# A nanobody against the signal recognition particle 19 kDa protein

The target was the signal recognition particle 19 kDa protein of Pyrococcus abyssi.

Target sequence: MSKFVIWTSELDSRLSKKYGRVVPRNLAVERPSIEEIEEAAKSLGFKVLQVEREKLNPKLSGIDEDLRTYGRIIIESPYGKAKTLKIIAQKIRELRRRR

Starting nanobody, numbered sequentially along the chain: QVQLQESGGGLVQAGGSLRLSCAASGRTVSDFNMGWYRQAPGKEREFVATILIPGVTLYADSVKGRFTISRDNAKNTVYLQMNSLKPEDTAVYYCAARKELGLIGRIRSPEAVDYWGQGTQVTVSS

A model of the two together, with the target as the first chain:
């Protein structure tokens, strides 16, 4: 089991890698909320250790206000961070399609 | 509905290689979490490999480093490249499709599979 931090910016298709996106843009999600990431993680059965809704990724310092995205979550996963982010992004897309 | 047709099984000597193919029809493979499972005589069907919709690959510990799952969306086909084959790899290999991610601990479970192929026999002789 690995424990790590996930920022909303890391899955956000609106952002460049310079501003913290980790997931390839075509696999990322537009403006994911911390609530969506938390719901996806719980639905997948990842252990959610902590949610910090108001934190801003330091890499977003100086970005246009419209592109700012807040929140981070600490989770445990049996996979590395990069795989986990892609799995969470897929789940968010699934959850959005059910609406 | 998707129909899955496996091919590429056969008899091979230990240390050899085989490539299994799973051709899909009715739906595109990129809509599913695709996978391979296997069942040896007298044993339960067990997870081998999966390629998830975003392209993430996961493997059973027993095949890591020897087997590679891949997907060719243009041919609507999933592959399992099997290298360094061992007698214990002898089994019927099944292609599988799952519509959605469920609990991560159940990704490997055959009970979560929505569609199965008919299976192809792989026999590894010593």
């Amino acid at each position: 089991m690995s424990k790590f931090v996930i920022w909303t910016s890391e899955l956000d298709s609106r952002l460049s890698k310079k501003y913290g996106r980790v997931v390839p843009r075509n696999l990322a999600v537009e403006r994911p909320s911390i609530e969506e990431i938390e719901e996806a993680a719980k639905s997948l059965g990842f252990k959610v250790l902590q949610v910090e809704r108001e934190k801003l990724n330091p890499k977003l310092s100086g970005i246009d206000e419209d592109l700012r995205t807040y929140g981070r979550i600490i989770i445990e996963s049996p996979y590395g961070k990069a795989k986990t982010l892609k799995i969470i992004a897929q789940k968010i897309r699934e959850l959005r399609r059910r609406r | 509905q998707v129909q899955l047709q496996e091919s590429g099984g056969g008899l091979v000597q230990a240390g050899g290689s085989l490539r299994l193919s799973c051709a899909a029809s009715g739906r595109t493979v990129s809509d599913f979490n695709m996978g391979w499972y296997r069942q040896a005589p007298g044993k339960e069907r067990e997870f081998v490999a999966t390629i998830l919709i975003p392209g993430v690959t996961l493997y059973a510990d027993s095949v890591k480093g020897r087997f590679t799952i891949s997907r060719d969306n243009a041919k609507n086909t999933v592959y399992l490249q099997m290298n360094s084959l061992k007698p214990e790899d002898t089994a019927v290999y099944y292609c599988a499709a799952r519509k959605e991610l469920g609990l991560i601990g159940r990704i490997r479970s055959p009970e979560a599979v929505d569609y199965w192929g008919q299976g192809t026999q792989v026999t590894v002789s010593s």

All structures and effects on binding described here came from a predictive model, and none was measured in a laboratory.

## CDR2 beside target Gln90

The first mutant, Pro54Leu/Thr57Trp in the nanobody's CDR2, came out ahead in the prediction. Pro54 had rested against the target's helical residues Leu27, Lys86 and Gln90. Leucine traded Lys86 for Ala89 and Arg93, and the binder backbone at 53 and 54 now hydrogen-bonded to Gln90. Trp57 simply kept threonine's backbone bond to target Lys83. Replacing proline frees a backbone NH, which may have mattered, though neither swap was tested alone. This became the parent sequence.

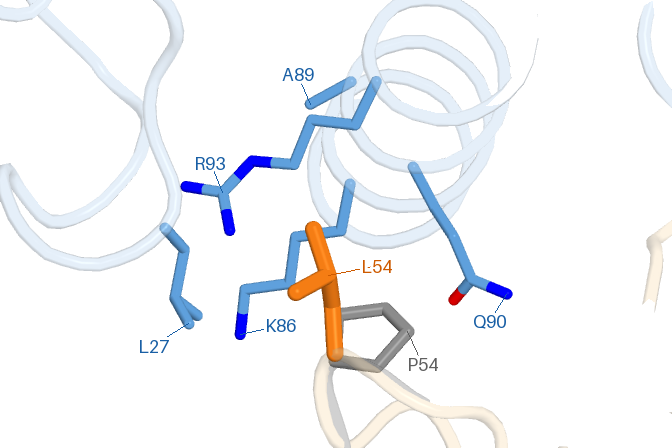
Pro54Leu beside target Leu27, Lys86, Ala89, Gln90 and Arg93, with the old side chain gray, the new one orange and target residues blue. Only one of the repeated predictions is pictured each time, with dashes for its possible hydrogen bonds; only those that persist from model to model count as bonds in the text.

Ile53Asn, one position earlier, was predicted to diminish binding sharply. Like isoleucine, asparagine lay against target Gln90 and bonded to it through the backbone. Binder Leu54 lost target Arg93, while Ile104 in CDR3 gained target Leu44. Such small shifts hardly explained so large a drop.

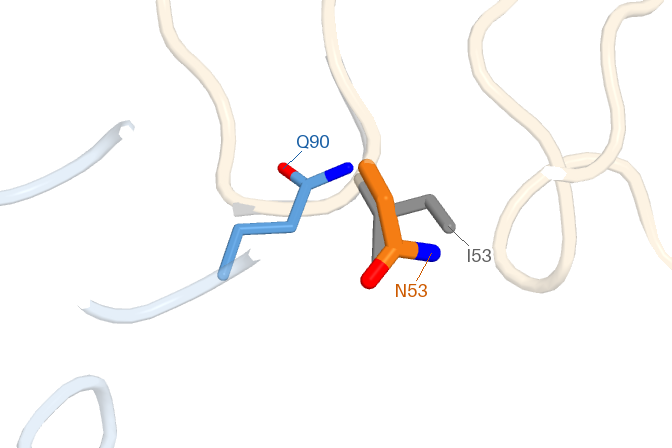
Ile53Asn with target Gln90.

Leu54Ile/Ile107Ala/Pro110Ala left predicted binding about the same, and the parent sequence stayed. Ile54 touched target Lys86 instead of Ala89 and Arg93, and CDR2's backbone bonds to Gln90 disappeared. CDR3 positions 107 and 110 made no lasting contact before or after. Nearby, Ile104 exchanged packing against target Phe46 and Tyr79 for contact with Leu44 and a backbone bond to Tyr79, and binder Gly105 bonded to the Leu44 backbone. Gains and losses may have cancelled.

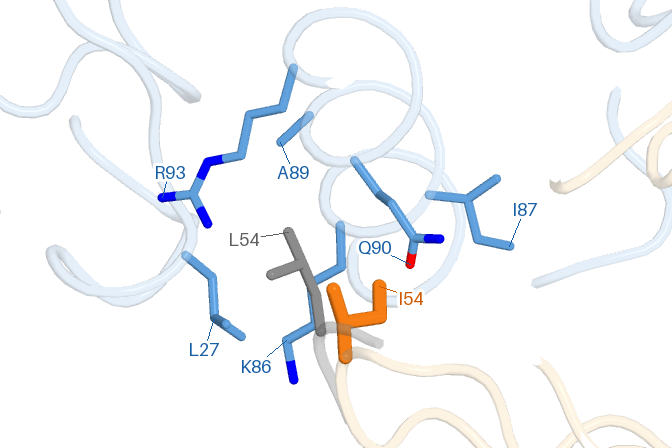
Leu54Ile among target Leu27, Lys86, Ile87, Ala89, Gln90 and Arg93.

## Across the CDR2 and CDR3 contacts

Leu58Lys/Glu100Trp/Ile104Val was a far poorer predicted binder. In the parent sequence, Leu58 leaned on target Tyr79, Glu100 formed a salt bridge with target Arg98, and Ile104 nestled among target Phe46, Tyr79 and Ile87. The mutant could not be placed reliably, so its contacts were unknown. Adding charge beside that hydrophobic patch, removing the acid or shortening residue 104 could each have contributed.

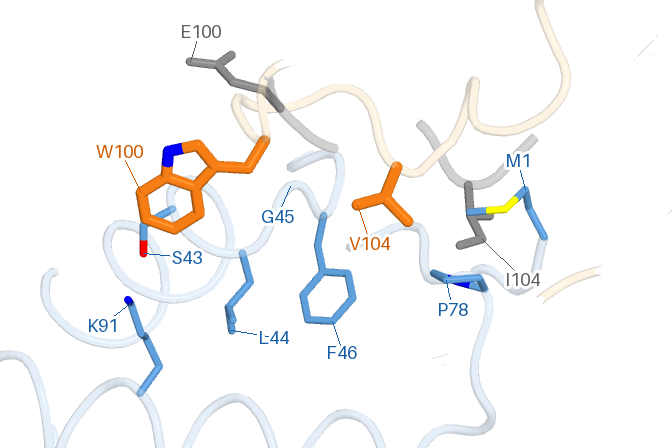
Ile104Val and Glu100Trp, with the old binder laid onto the new pose, near target Met1, Ser43, Leu44, Gly45, Phe46, Pro78 and Lys91.

The pair Leu54Thr/Glu100Asp was expected to hurt binding. Aspartate preserved both the salt bridge to target Arg98 and the like-charge approach to target Glu94. Threonine added a hydrogen bond to target Gln90 but did not reach Ala89 or Arg93, and binder Ile53 lost its backbone bond to Gln90. The clearer changes lay in CDR2, but the two swaps were not separated here.

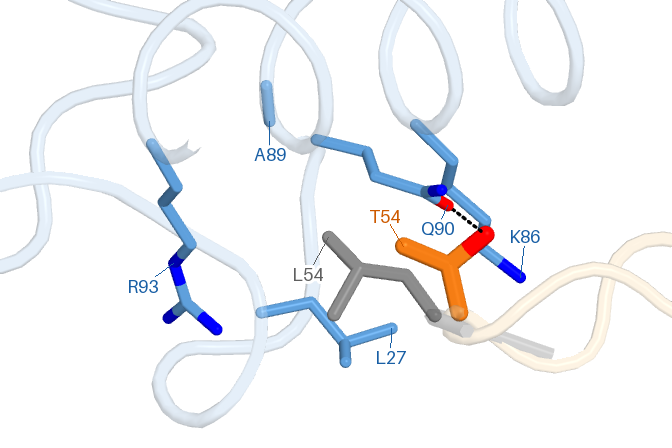
Leu54Thr beside target Leu27, Lys86, Ala89, Gln90 and Arg93.

Leu54Thr/Leu58Phe/Leu101Phe also came out behind in the prediction. Thr54 again gave up target Ala89 and Arg93, this time touching Lys86. Phe58 kept target Tyr79 and added Lys83, while Phe101 kept target Leu44 and moved from Gln90 to Ile87. Binder Ile104 lost Ile87, perhaps crowded out by the ring, although neither phenylalanine could be judged independently.

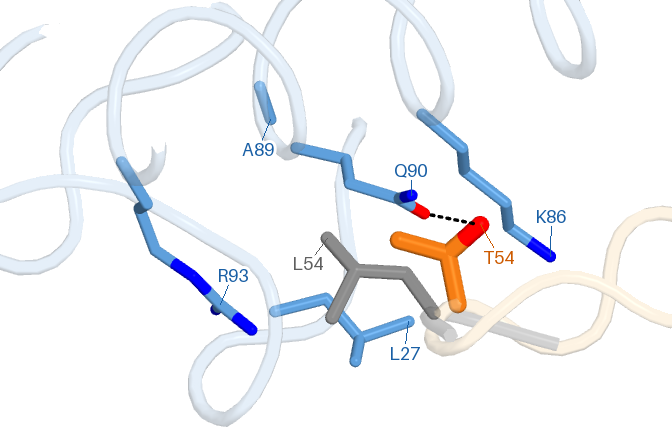
The Leu54Thr site with target Leu27, Lys86, Ala89, Gln90 and Arg93.

On its own, Leu54Thr was predicted to diminish binding, so it may have accounted for both preceding losses. The extra hydrogen bond to target Gln90 appeared again, at the expense of leucine's wider packing and the Ile53 backbone bond. Binder Glu100 also parted from target Arg98. A hydroxyl must shed water to enter an interface, and its new bond apparently did not repay that cost.

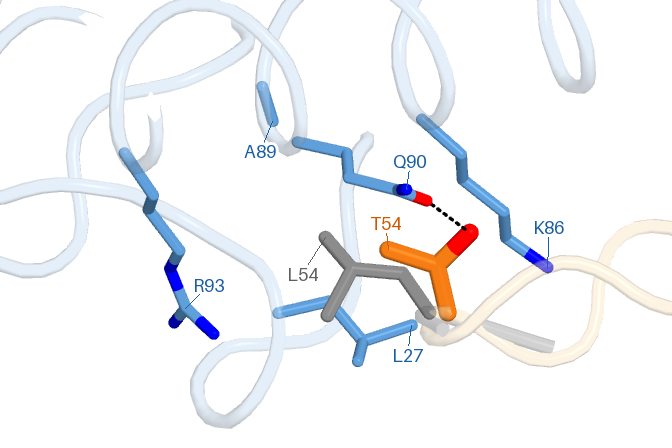
Leu54Thr shown against target Leu27, Lys86, Ala89, Gln90 and Arg93.

## Around target Gln90 and Leu44

Ile53Gln/Leu103Ile made a poorer predicted binder. Gln53 retained isoleucine's packing and backbone bond with target Gln90. In CDR3, Leu103 had only grazed target Ser43, Leu44 and Gly45, whereas Ile103 settled against Leu44. The contacts did not explain the loss, though position 53 had again become polar.

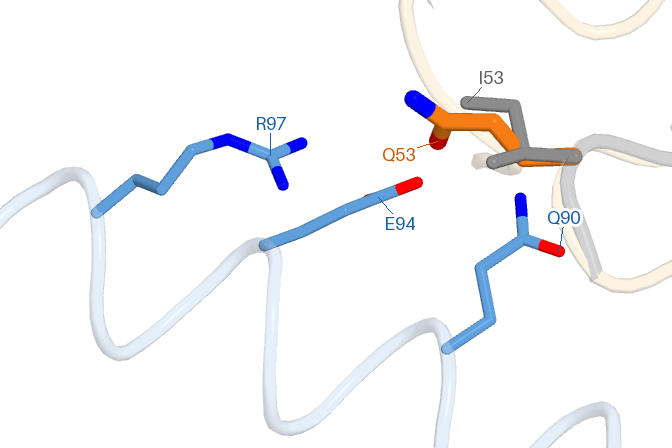
Ile53Gln with target Gln90, Glu94 and Arg97.

The single swap Ile53His was expected to hurt binding badly. Isoleucine had sat against target Gln90, but with histidine no trustworthy arrangement of the complex emerged. Together with the asparagine result, this suggested that the site needed isoleucine's hydrophobicity or branched shape, possibly to support the loop itself.

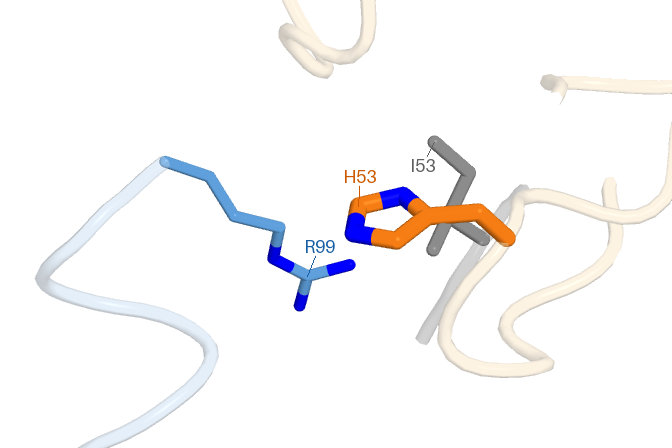
Ile53His, with the old binder laid onto the new pose, near target Arg99.

With Asn33His/Gly102Leu, the nanobody fell far behind in the prediction. Asn33 in CDR1 had hydrogen-bonded to target Gln90, and Gly102 in CDR3 had brushed target Ser43 and Leu44. The new pose was too uncertain to interpret. Histidine might have disrupted the hydrogen bond, or leucine might have strained a turn that relied on glycine's flexibility.

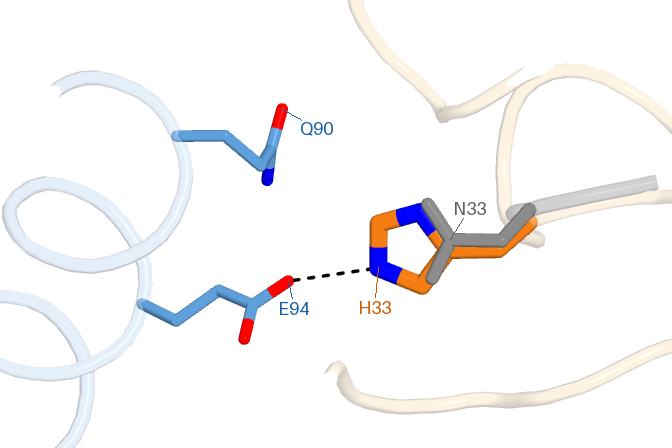
Asn33His with target Gln90 and Glu94.

Ile53Ser/Ile104Tyr was predicted to diminish binding greatly. Serine replaced isoleucine's packing against target Gln90 with a hydrogen bond. Tyr104 held the backbone bond to target Leu44 and the contact with Phe46, but left Tyr79 and Ile87 for Gly45 and Pro78 in the target's loops. Either swap could have cost useful hydrophobic burial.

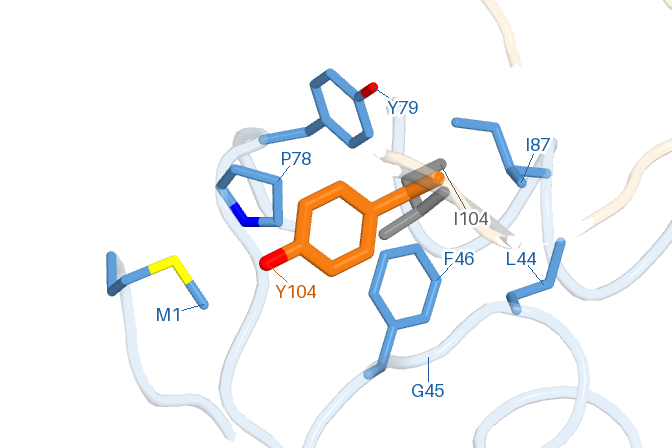
Ile104Tyr among target Met1, Leu44, Gly45, Phe46, Pro78, Tyr79 and Ile87.

## Along CDR2 and its neighbouring loops

Leu54Val came out slightly ahead in the prediction and became the parent sequence. Valine touched target Lys86 in place of Ala89 and Arg93, keeping Leu27, Gln90 and the backbone bond to Gln90. Leucine's longer reach was therefore dispensable. Because valine is nearly threonine's shape, with a methyl for the hydroxyl, threonine's trouble was probably polarity rather than size.

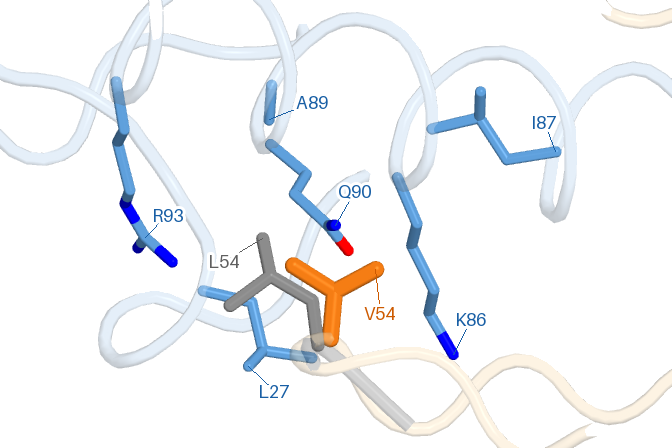
Leu54Val among target Leu27, Lys86, Ile87, Ala89, Gln90 and Arg93.

Phe32Val/Trp57Thr was predicted to boost binding, and both swaps were carried forward. Position 32 in CDR1 had no persistent target contact with either residue, and the restored Thr57 made the same backbone bond to target Lys83 as tryptophan. The contacts offered no explanation for the gain, but tryptophan was evidently unnecessary here.

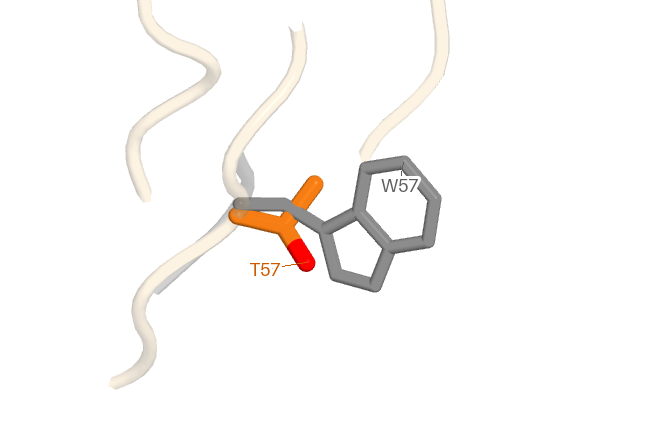
Trp57Thr, with no target residue close enough to be drawn.

Leu52Phe/Ile53Lys/Gly102Tyr was a much poorer predicted binder than this new parent sequence. Phe52 met target Ile87 as leucine had, while binder Ile104 lost that contact, and Tyr102 only skimmed target Leu44. Lys53 kept its contacts with target Gln90 and gained a salt bridge to Glu94, but also approached the positively charged Arg97. Repulsion there or crowding around Ile87 may have outweighed the new ion pair.

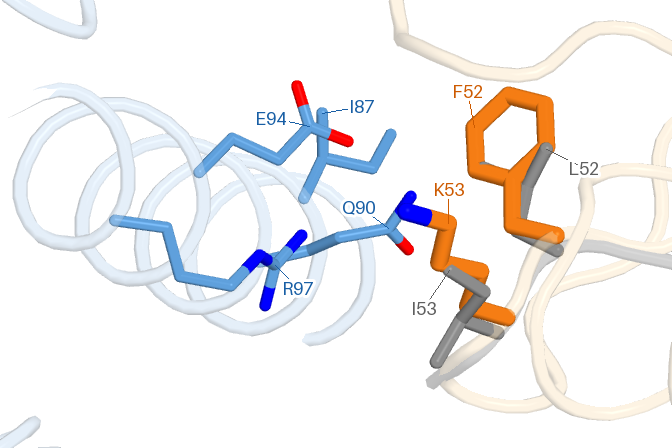
Ile53Lys and Leu52Phe with target Ile87, Gln90, Glu94 and Arg97.

## The flanks of CDR3

Lys99Arg/Ile107Ser/Arg108Leu was expected to help binding and joined the parent sequence. The swapped residues themselves were peripheral: Arg99 grazed target Glu94 as lysine had, and a faint contact with target Tyr79 passed from position 107 to 108. Between them, Ile104 traded packing against target Phe46 and Tyr79 for a backbone bond to Tyr79. Binder Gly105 bonded to the target's Leu44 backbone, and Leu101 switched from hydrogen bonding to packing with target Lys91. The loop may have seated better, although similar bonds had accompanied Leu54Ile/Ile107Ala/Pro110Ala without a net gain, and no single swap could be credited.

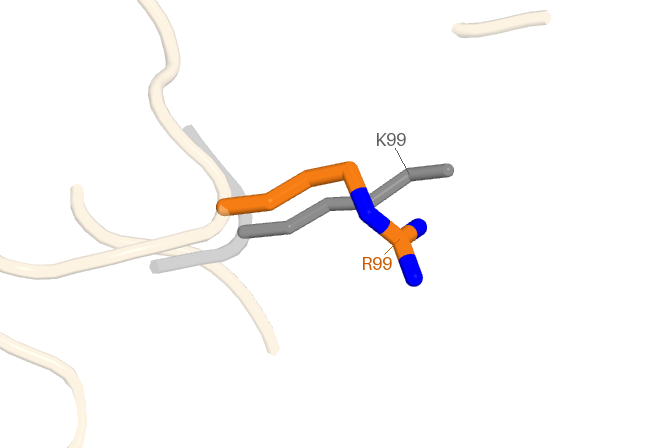
Lys99Arg, with no target residue near enough to be drawn.

## The whole interface

The best design carried Phe32Val/Pro54Val/Lys99Arg/Ile107Ser/Arg108Leu. It was a far better predicted binder than the starting nanobody, with a confidently modelled interface.

Final sequence: QVQLQESGGGLVQAGGSLRLSCAASGRTVSDVNMGWYRQAPGKEREFVATILIVGVTLYADSVKGRFTISRDNAKNTVYLQMNSLKPEDTAVYYCAARRELGLIGRSLSPEAVDYWGQGTQVTVSS

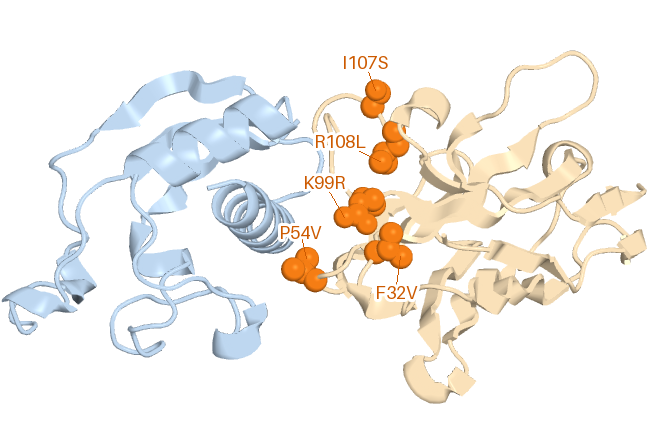
The final complex, with the target pale blue, the binder pale orange and side chains that differ from the start as orange spheres.

The predictions favored a binder that surrounded target Gln90 with aliphatic side chains and backbone hydrogen bonds: isoleucine at 53 and valine, narrowly over leucine, at 54. Asn33 supplied a polar partner for Gln90, while Leu52, Val56 and Leu58 covered target Ile87, Lys83 and Tyr79. In CDR3, the favored design kept an acid at 100 for target Arg98, Leu101 and Ile104 against target Leu44 and Ile87 respectively, and backbone bonds from 104 and 105 to Leu44. Only positions 53 and 54 were probed singly, so the other preferences were less certain.

The predictions argued most clearly against polar replacements at 53 and 54, even those offering a new hydrogen bond or salt bridge. More tentatively, they discouraged added bulk at 33, 52, 58, 100, 101, 102 and 104, which appeared only in combinations expected to hurt binding.